Engineer: A lysine in one strand of the target, a C40 family peptidase, puts a positive charge among the hydrophobic side chains of the site, and our nanobody meets it with an aspartate. Both chains are numbered sequentially, with no antibody scheme.

The target is: MSVATAYLGTPYVWGGAAPGGFDCSGLVQYVYAQLGIRLPRVDTAQRAAGVEVSALDARPGDLVWKPGHIGIYIGGGRMIHAPKPGDVVKIASVDAVGMTTFVRVG

The starting nanobody is: QVKLEESGGGLVQAGGSLRLSCAASGRTSSISMVGWFRQTPGKERELVAAIILEFDLTHYADSVKGRFTISRDNAKSTVYLQMNSLKPEDTAVYYCAAQDEEIDDWYWGPGTQVTVSS

In silico complex, binder last:
Amino acid sequence: MSVATAYLGTPYVWGGAAPGGFDCSGLVQYVYAQLGIRLPRVDTAQRAAGVEVSALDARPGDLVWKPGHIGIYIGGGRMIHAPKPGDVVKIASVDAVGMTTFVRVG
Amino acid sequence: QVKLEESGGGLVQAGGSLRLSCAASGRTSSISMVGWFRQTPGKERELVAAIILEFDLTHYADSVKGRFTISRDNAKSTVYLQMNSLKPEDTAVYYCAAQDEEIDDWYWGPGTQVTVSS
């Protein structure tokens, strides 16, 4: 869904989980909270909170994860994520970032 | 590859205005966001304003909201930053930047100095 698009451009802040600054899992947690879904704070726990789906079955809103990083899938092989210090919440190719796992929550 | 060229920087008195331009050329098909970062000595650069192209949405840093306006001219492949009510704190090198989602990285212009005197 387009909830995550509202935060494009927000600075990456390590430990951030609110508007003004996000890290990768903080963005995911905050976005899902806006949808009424409580997720854990850490990326590995967020991955474990849902059911793995194949890339063919992935849909906008699913989480996309690799060890140490998580983002929100928006379809078309793309995600929104908070990537790293010095950067901002942005759209990126799932493949370019090397994400390995799609997870459906809910 | 994308090539970015800034113009419009310079010296201005506090309360004044400047308009920065950023002309883009090259392959832009994977560019998702275009905007302006600024950097002062000893600080990390910060995103000041951006246009998210797919959604035609704008983003502004809190420190410039209400004073700066980003816009684009698609026919000229140019993005503008109108900076009004300038403050000495706005003094920085301003970089045009274009985010390429296929490499998960930014292309940068060479930067243009903006100096706001009191």

How do they fit together?

Analyst: The structures, and every verdict on whether an edit helps or hurts binding, are computed rather than measured. That lysine is the target's K90. The binder's CDR3 lies along its strand, which runs on to S93, while CDR2 covers the target's T5, L8 and G9 and reaches R78. Each round edits the best design so far, the template, and is compared with it.

Engineer: Take F55->Y in CDR2. The phenylalanine rests against the target's T5 and L8. What happens?

Analyst: The modelled interaction gets stronger, and this becomes the template. Y55 keeps the same partners. Elsewhere, the binder's M33 settles against the target's K90, and its W106 loses contact with V88. Tyrosine adds a hydroxyl to the ring, which may suit a partly exposed spot, but no new hydrogen bond appears to explain the gain.

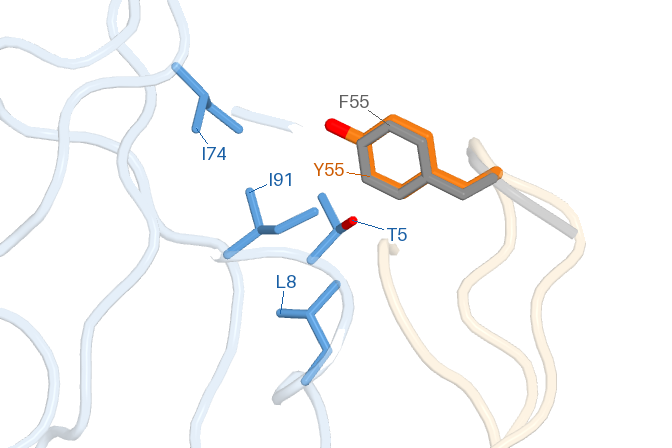
F55->Y near the target's T5, L8, I74 and I91, with the old side chain gray, the new one orange and target residues blue. Here and below, any dashes link polar atoms that lie close in one sampled model; some don't hold up in repeat predictions, and the text doesn't count them.

Engineer: What about E54->H + D104->S? In CDR2, E54 forms a salt bridge with the target's R78. In CDR3, D104 pairs with K90, also bonding to it through the backbone, hydrogen-bonds to H81 and sits against A92 and V97.

Analyst: The pair is predicted to weaken binding greatly, and no reliable complex emerges. Both edits remove a negative charge facing a positive one, a plausible cause, though this round cannot separate them.

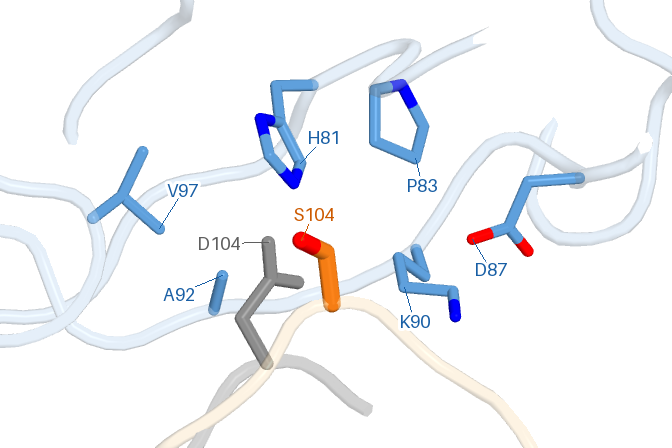
D104->S with the target's H81, P83, D87, K90, A92 and V97.

Engineer: And D104->S alone, at that same contact with K90 and H81?

Analyst: Again the modelled interaction is far weaker, with no dependable placement of the binder. Serine is shorter and neutral, so it probably cannot replace the carboxylate. This edit is enough to cause such a loss, which leaves the effect of E54->H unknown.

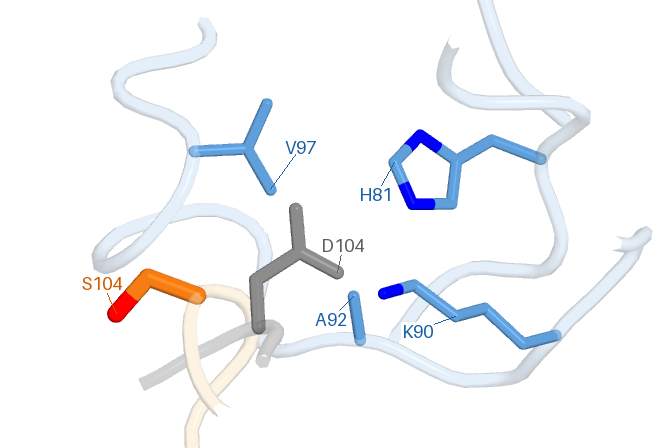
D104->S laid onto the template's pose, near the target's H81, K90, A92 and V97.

Engineer: Next is Y55->F + L57->A, both in CDR2. Y55 lies on the target's T5 and L8, and L57 just grazes T5.

Analyst: Predicted binding weakens, so the template stays. F55 still meets T5 and L8, while A57 has no lasting contact. That agrees with the earlier preference for tyrosine, although trimming the leucine may contribute.

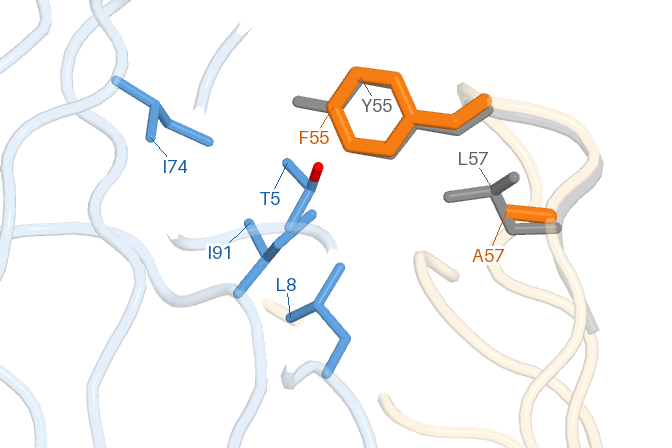
Y55->F + L57->A beside the target's T5, L8, I74 and I91.

Engineer: How does Y55->L fare on that T5 and L8 patch?

Analyst: It is predicted to weaken binding severely, and the binder's position becomes uncertain. Leucine is hydrophobic too, so the patch seems to need the reach and flat face of a ring.

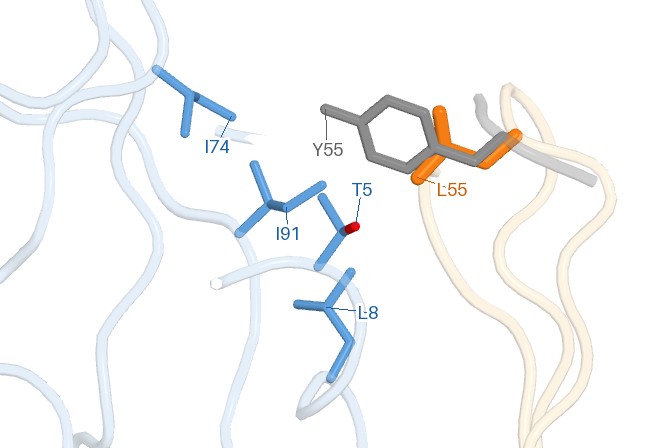
Y55->L laid onto the template's pose, with the target's T5, L8, I74 and I91.

Engineer: Now E101->D + D104->L in CDR3. E101 has a salt bridge to the target's R78, touches I91 and makes a backbone-to-backbone hydrogen bond with S93. D104 still engages K90 and H81.

Analyst: The modelled interaction gets much weaker, and there is no trustworthy structure to inspect. Leucine is roughly aspartate's shape without the charge, so losing the pairing with K90 could account for it. The effect of shortening residue 101 remains hidden.

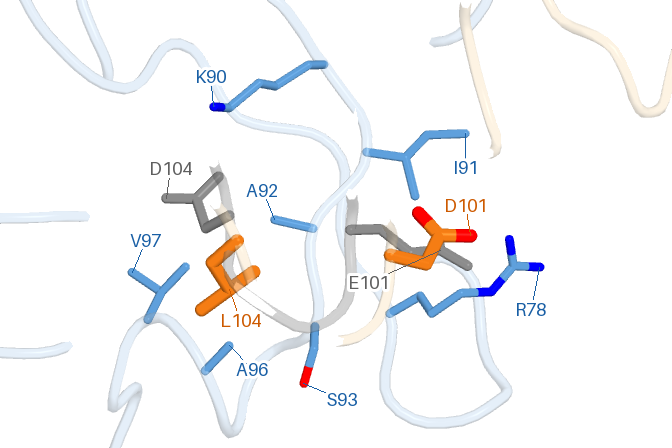
E101->D + D104->L laid onto the template's pose, near the target's R78, I91, A92, S93, K90, A96 and V97.

Engineer: What of E101->Y, replacing the glutamate that contacts R78, I91 and S93?

Analyst: That is predicted to strengthen binding, and it joins the template. Y101 keeps the backbone bond to the target's S93 and lies against R78, I91 and A92. A broad ring can cover both an arginine and nonpolar neighbours, apparently outweighing the lost salt bridge. The binder's E54 is still there to pair with R78.

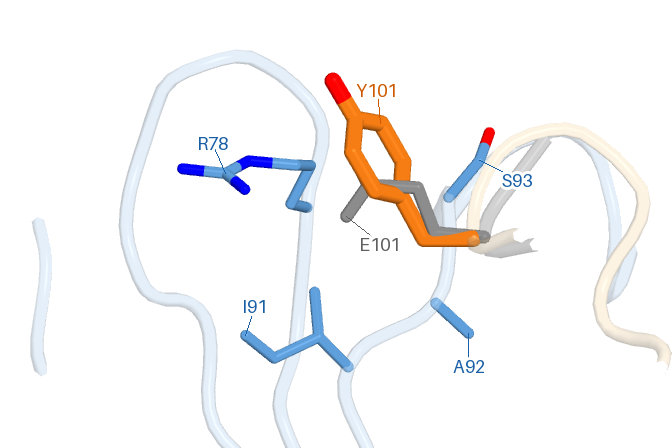
E101->Y with the target's R78, I91, A92 and S93.

Engineer: Then Y101->S, where the ring spans R78, I91 and A92?

Analyst: Here the modelled interaction weakens, and tyrosine stays. S101 retains the S93 backbone bond and touches I91, but loses R78 and A92. This suggests that the backbone sets the alignment and the side chain adds useful coverage.

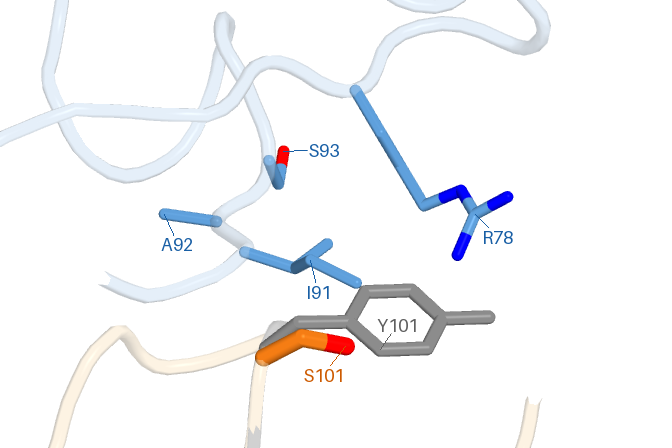
Y101->S beside the target's R78, I91, A92 and S93.

Engineer: Consider Q99->N + E102->S in CDR3. Q99 leans on the target's K90 and hydrogen-bonds to the backbone of I91. E102 only brushes S93 and A96.

Analyst: Together they are predicted to strengthen binding, and both are carried forward. Yet N99 only skims K90 and I91, and S102 remains as peripheral as the glutamate was. The contacts do not explain the gain, and neither edit can be credited alone.

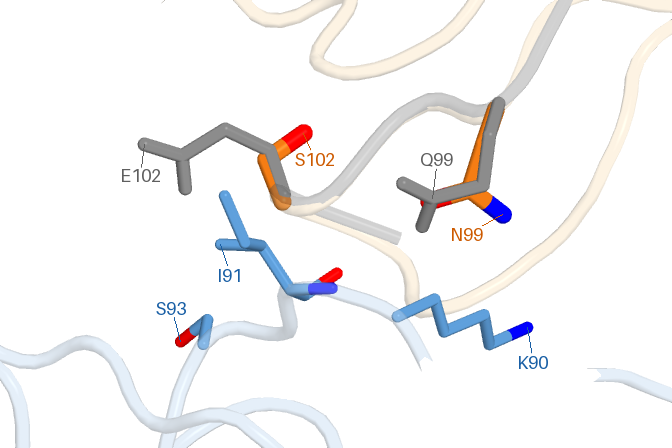
Q99->N + E102->S near the target's K90, I91 and S93.

Engineer: What about H59->V + D104->Y? H59, in CDR2, rests on the target's G9 and hydrogen-bonds to the backbones of L8 and G9. D104 holds K90 and H81, next to A92 and V97.

Analyst: The modelled interaction becomes far weaker. V59 hardly reaches L8 and G9. Y104 lies against the target's H81, P83 and V97, and the binder's N99 and W106 close in on K90, but the salt bridge is gone. The new packing seems a poor substitute for the polar contacts, though either edit could contribute.

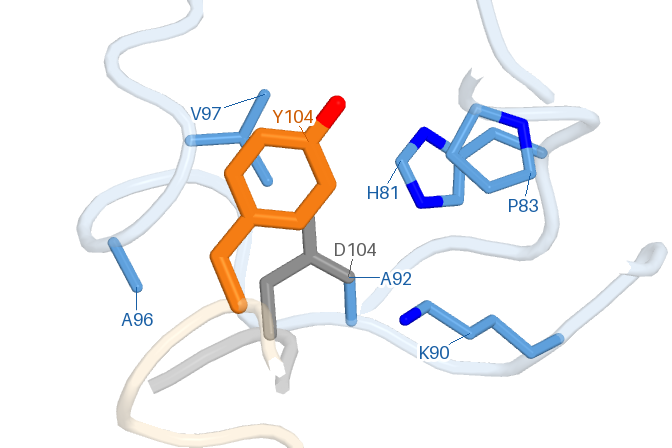
D104->Y with the target's H81, P83, K90, A92, A96 and V97.

Engineer: And D104->K, replacing the aspartate between H81 and K90?

Analyst: Predicted binding is much weaker, with no convincing docked arrangement. A lysine would face the target's own lysine, so repulsion probably replaces attraction. Every replacement tried here lacks the negative charge.

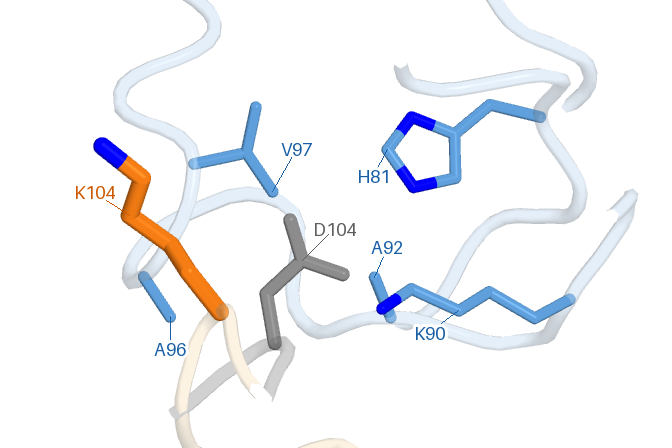
D104->K laid onto the template's pose, near the target's H81, K90, A92, A96 and V97.

Engineer: How about N99->P? The asparagine makes only glancing contact with the target's K90 and I91.

Analyst: The edit is predicted to weaken binding sharply, and the complex is no longer well defined. Proline restricts the backbone and removes its amide hydrogen, which may distort CDR3. A residue can matter for loop shape while contributing little contact.

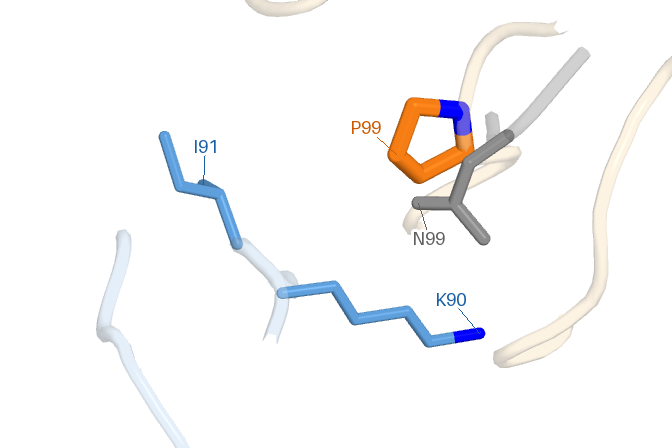
N99->P laid onto the template's pose, beside the target's K90 and I91.

Engineer: Take E54->W + Y55->I. E54 pairs with the target's R78, and Y55 covers T5 and L8.

Analyst: The modelled interaction gets a great deal weaker. W54 lies on R78 and I91 without a salt bridge, and I55 touches the target's M1 instead of T5 and L8. Losing the ring at 55 fits the leucine result, so the tryptophan's own effect is unclear.

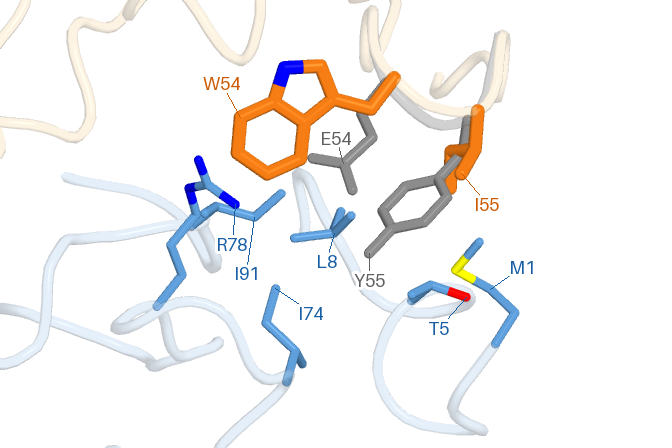
E54->W + Y55->I with the target's M1, T5, L8, I74, R78 and I91.

Engineer: What does H59->F do, given the histidine's hydrogen bonds to the L8 and G9 backbone?

Analyst: Predicted binding is essentially unchanged, and the template keeps histidine. F59 loses those bonds but still rests on the target's G9. Glycine leaves the backbone exposed, so a flat ring lying against it may be what counts.

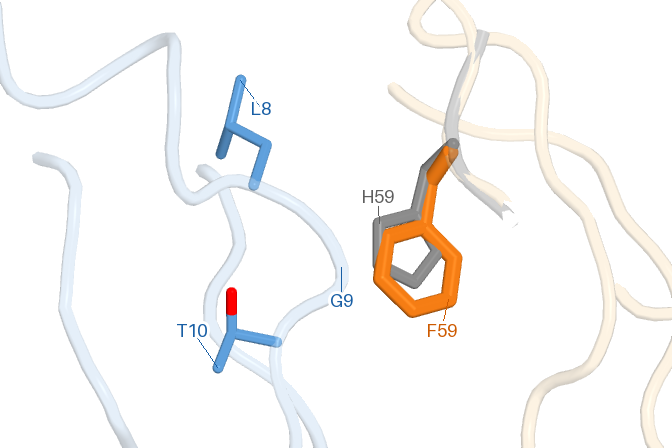
H59->F near the target's L8, G9 and T10.

Engineer: Next, M33->W + Y101->I. M33, in CDR1, lightly touches the target's L8, G9, V89 and K90. Y101 covers R78, I91 and A92 and bonds to the S93 backbone.

Analyst: This combination is predicted to weaken binding drastically, leaving no credible pose. Tryptophan may crowd the middle of the interface, and isoleucine gives up the ring's coverage, but their shares cannot be separated.

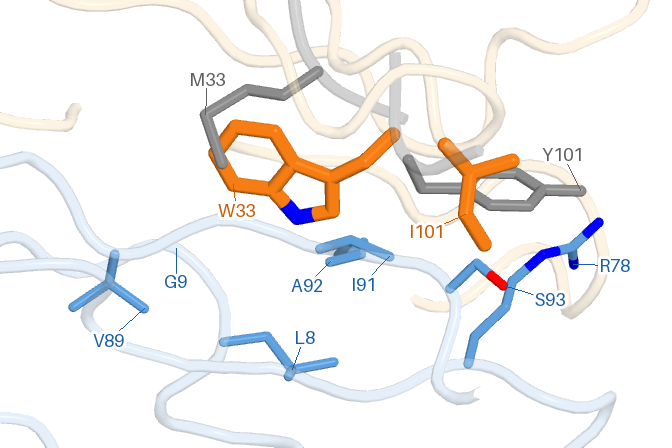
M33->W + Y101->I laid onto the template's pose, with the target's L8, G9, R78, V89, I91, A92 and S93.

Engineer: And S102->T, where the serine skims the target's S93 and A96?

Analyst: The modelled interaction holds about steady, so serine stays. T102 makes the same faint contacts, and the binder's N99 moves against K90. An extra methyl at the rim probably has little to meet.

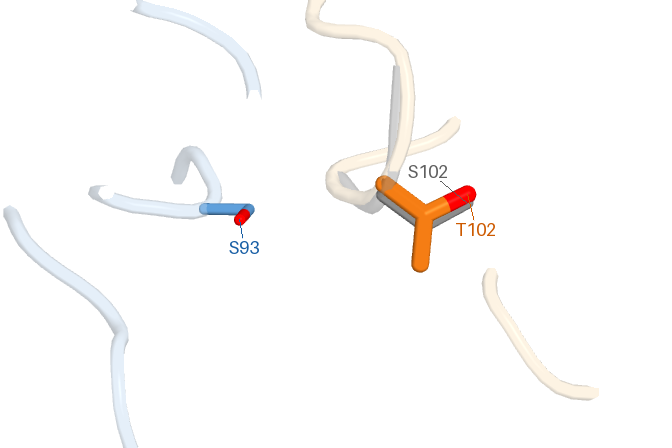
S102->T beside the target's S93.

Engineer: Where does that leave the design?

Analyst: The best design carries F55->Y + Q99->N + E101->Y + E102->S. Its modelled interaction is far stronger than the starting nanobody's, and its interface is confidently predicted.

Its sequence is: QVKLEESGGGLVQAGGSLRLSCAASGRTSSISMVGWFRQTPGKERELVAAIILEYDLTHYADSVKGRFTISRDNAKSTVYLQMNSLKPEDTAVYYCAANDYSIDDWYWGPGTQVTVSS

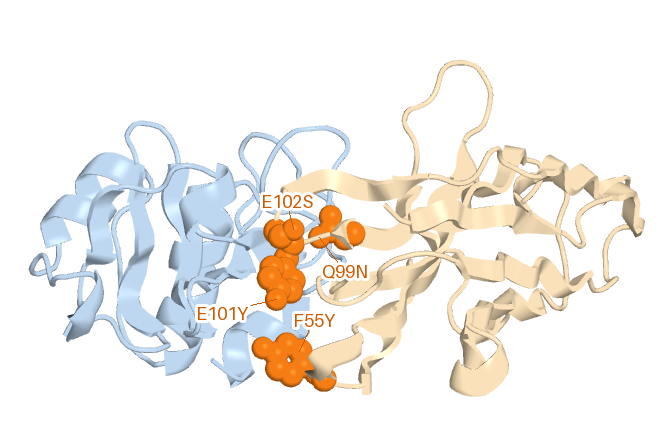
The whole final complex, with the target pale blue, the binder pale orange and the side chains that differ from the start as orange spheres.

Engineer: So what does this target want from a binder?

Analyst: The predictions favor an aspartate at binder position 104, facing the target's K90 and H81, with tyrosines at 55, on T5 and L8, and at 101, across R78, I91 and A92. They accept histidine or phenylalanine at 59 over G9, and prefer asparagine at 99 and serine at 102 as a pair, with threonine equally acceptable at 102.

The best model also keeps the backbone bond to S93, along with the binder's E54 against R78, S32 on I91, I52 on L8, framework L47 on G9 and V88, and W106 on D87 and V88, though none of these is tested alone. The predictions argue against a neutral or positive residue at 104, an aliphatic side chain at 55, serine at 101 and proline at 99.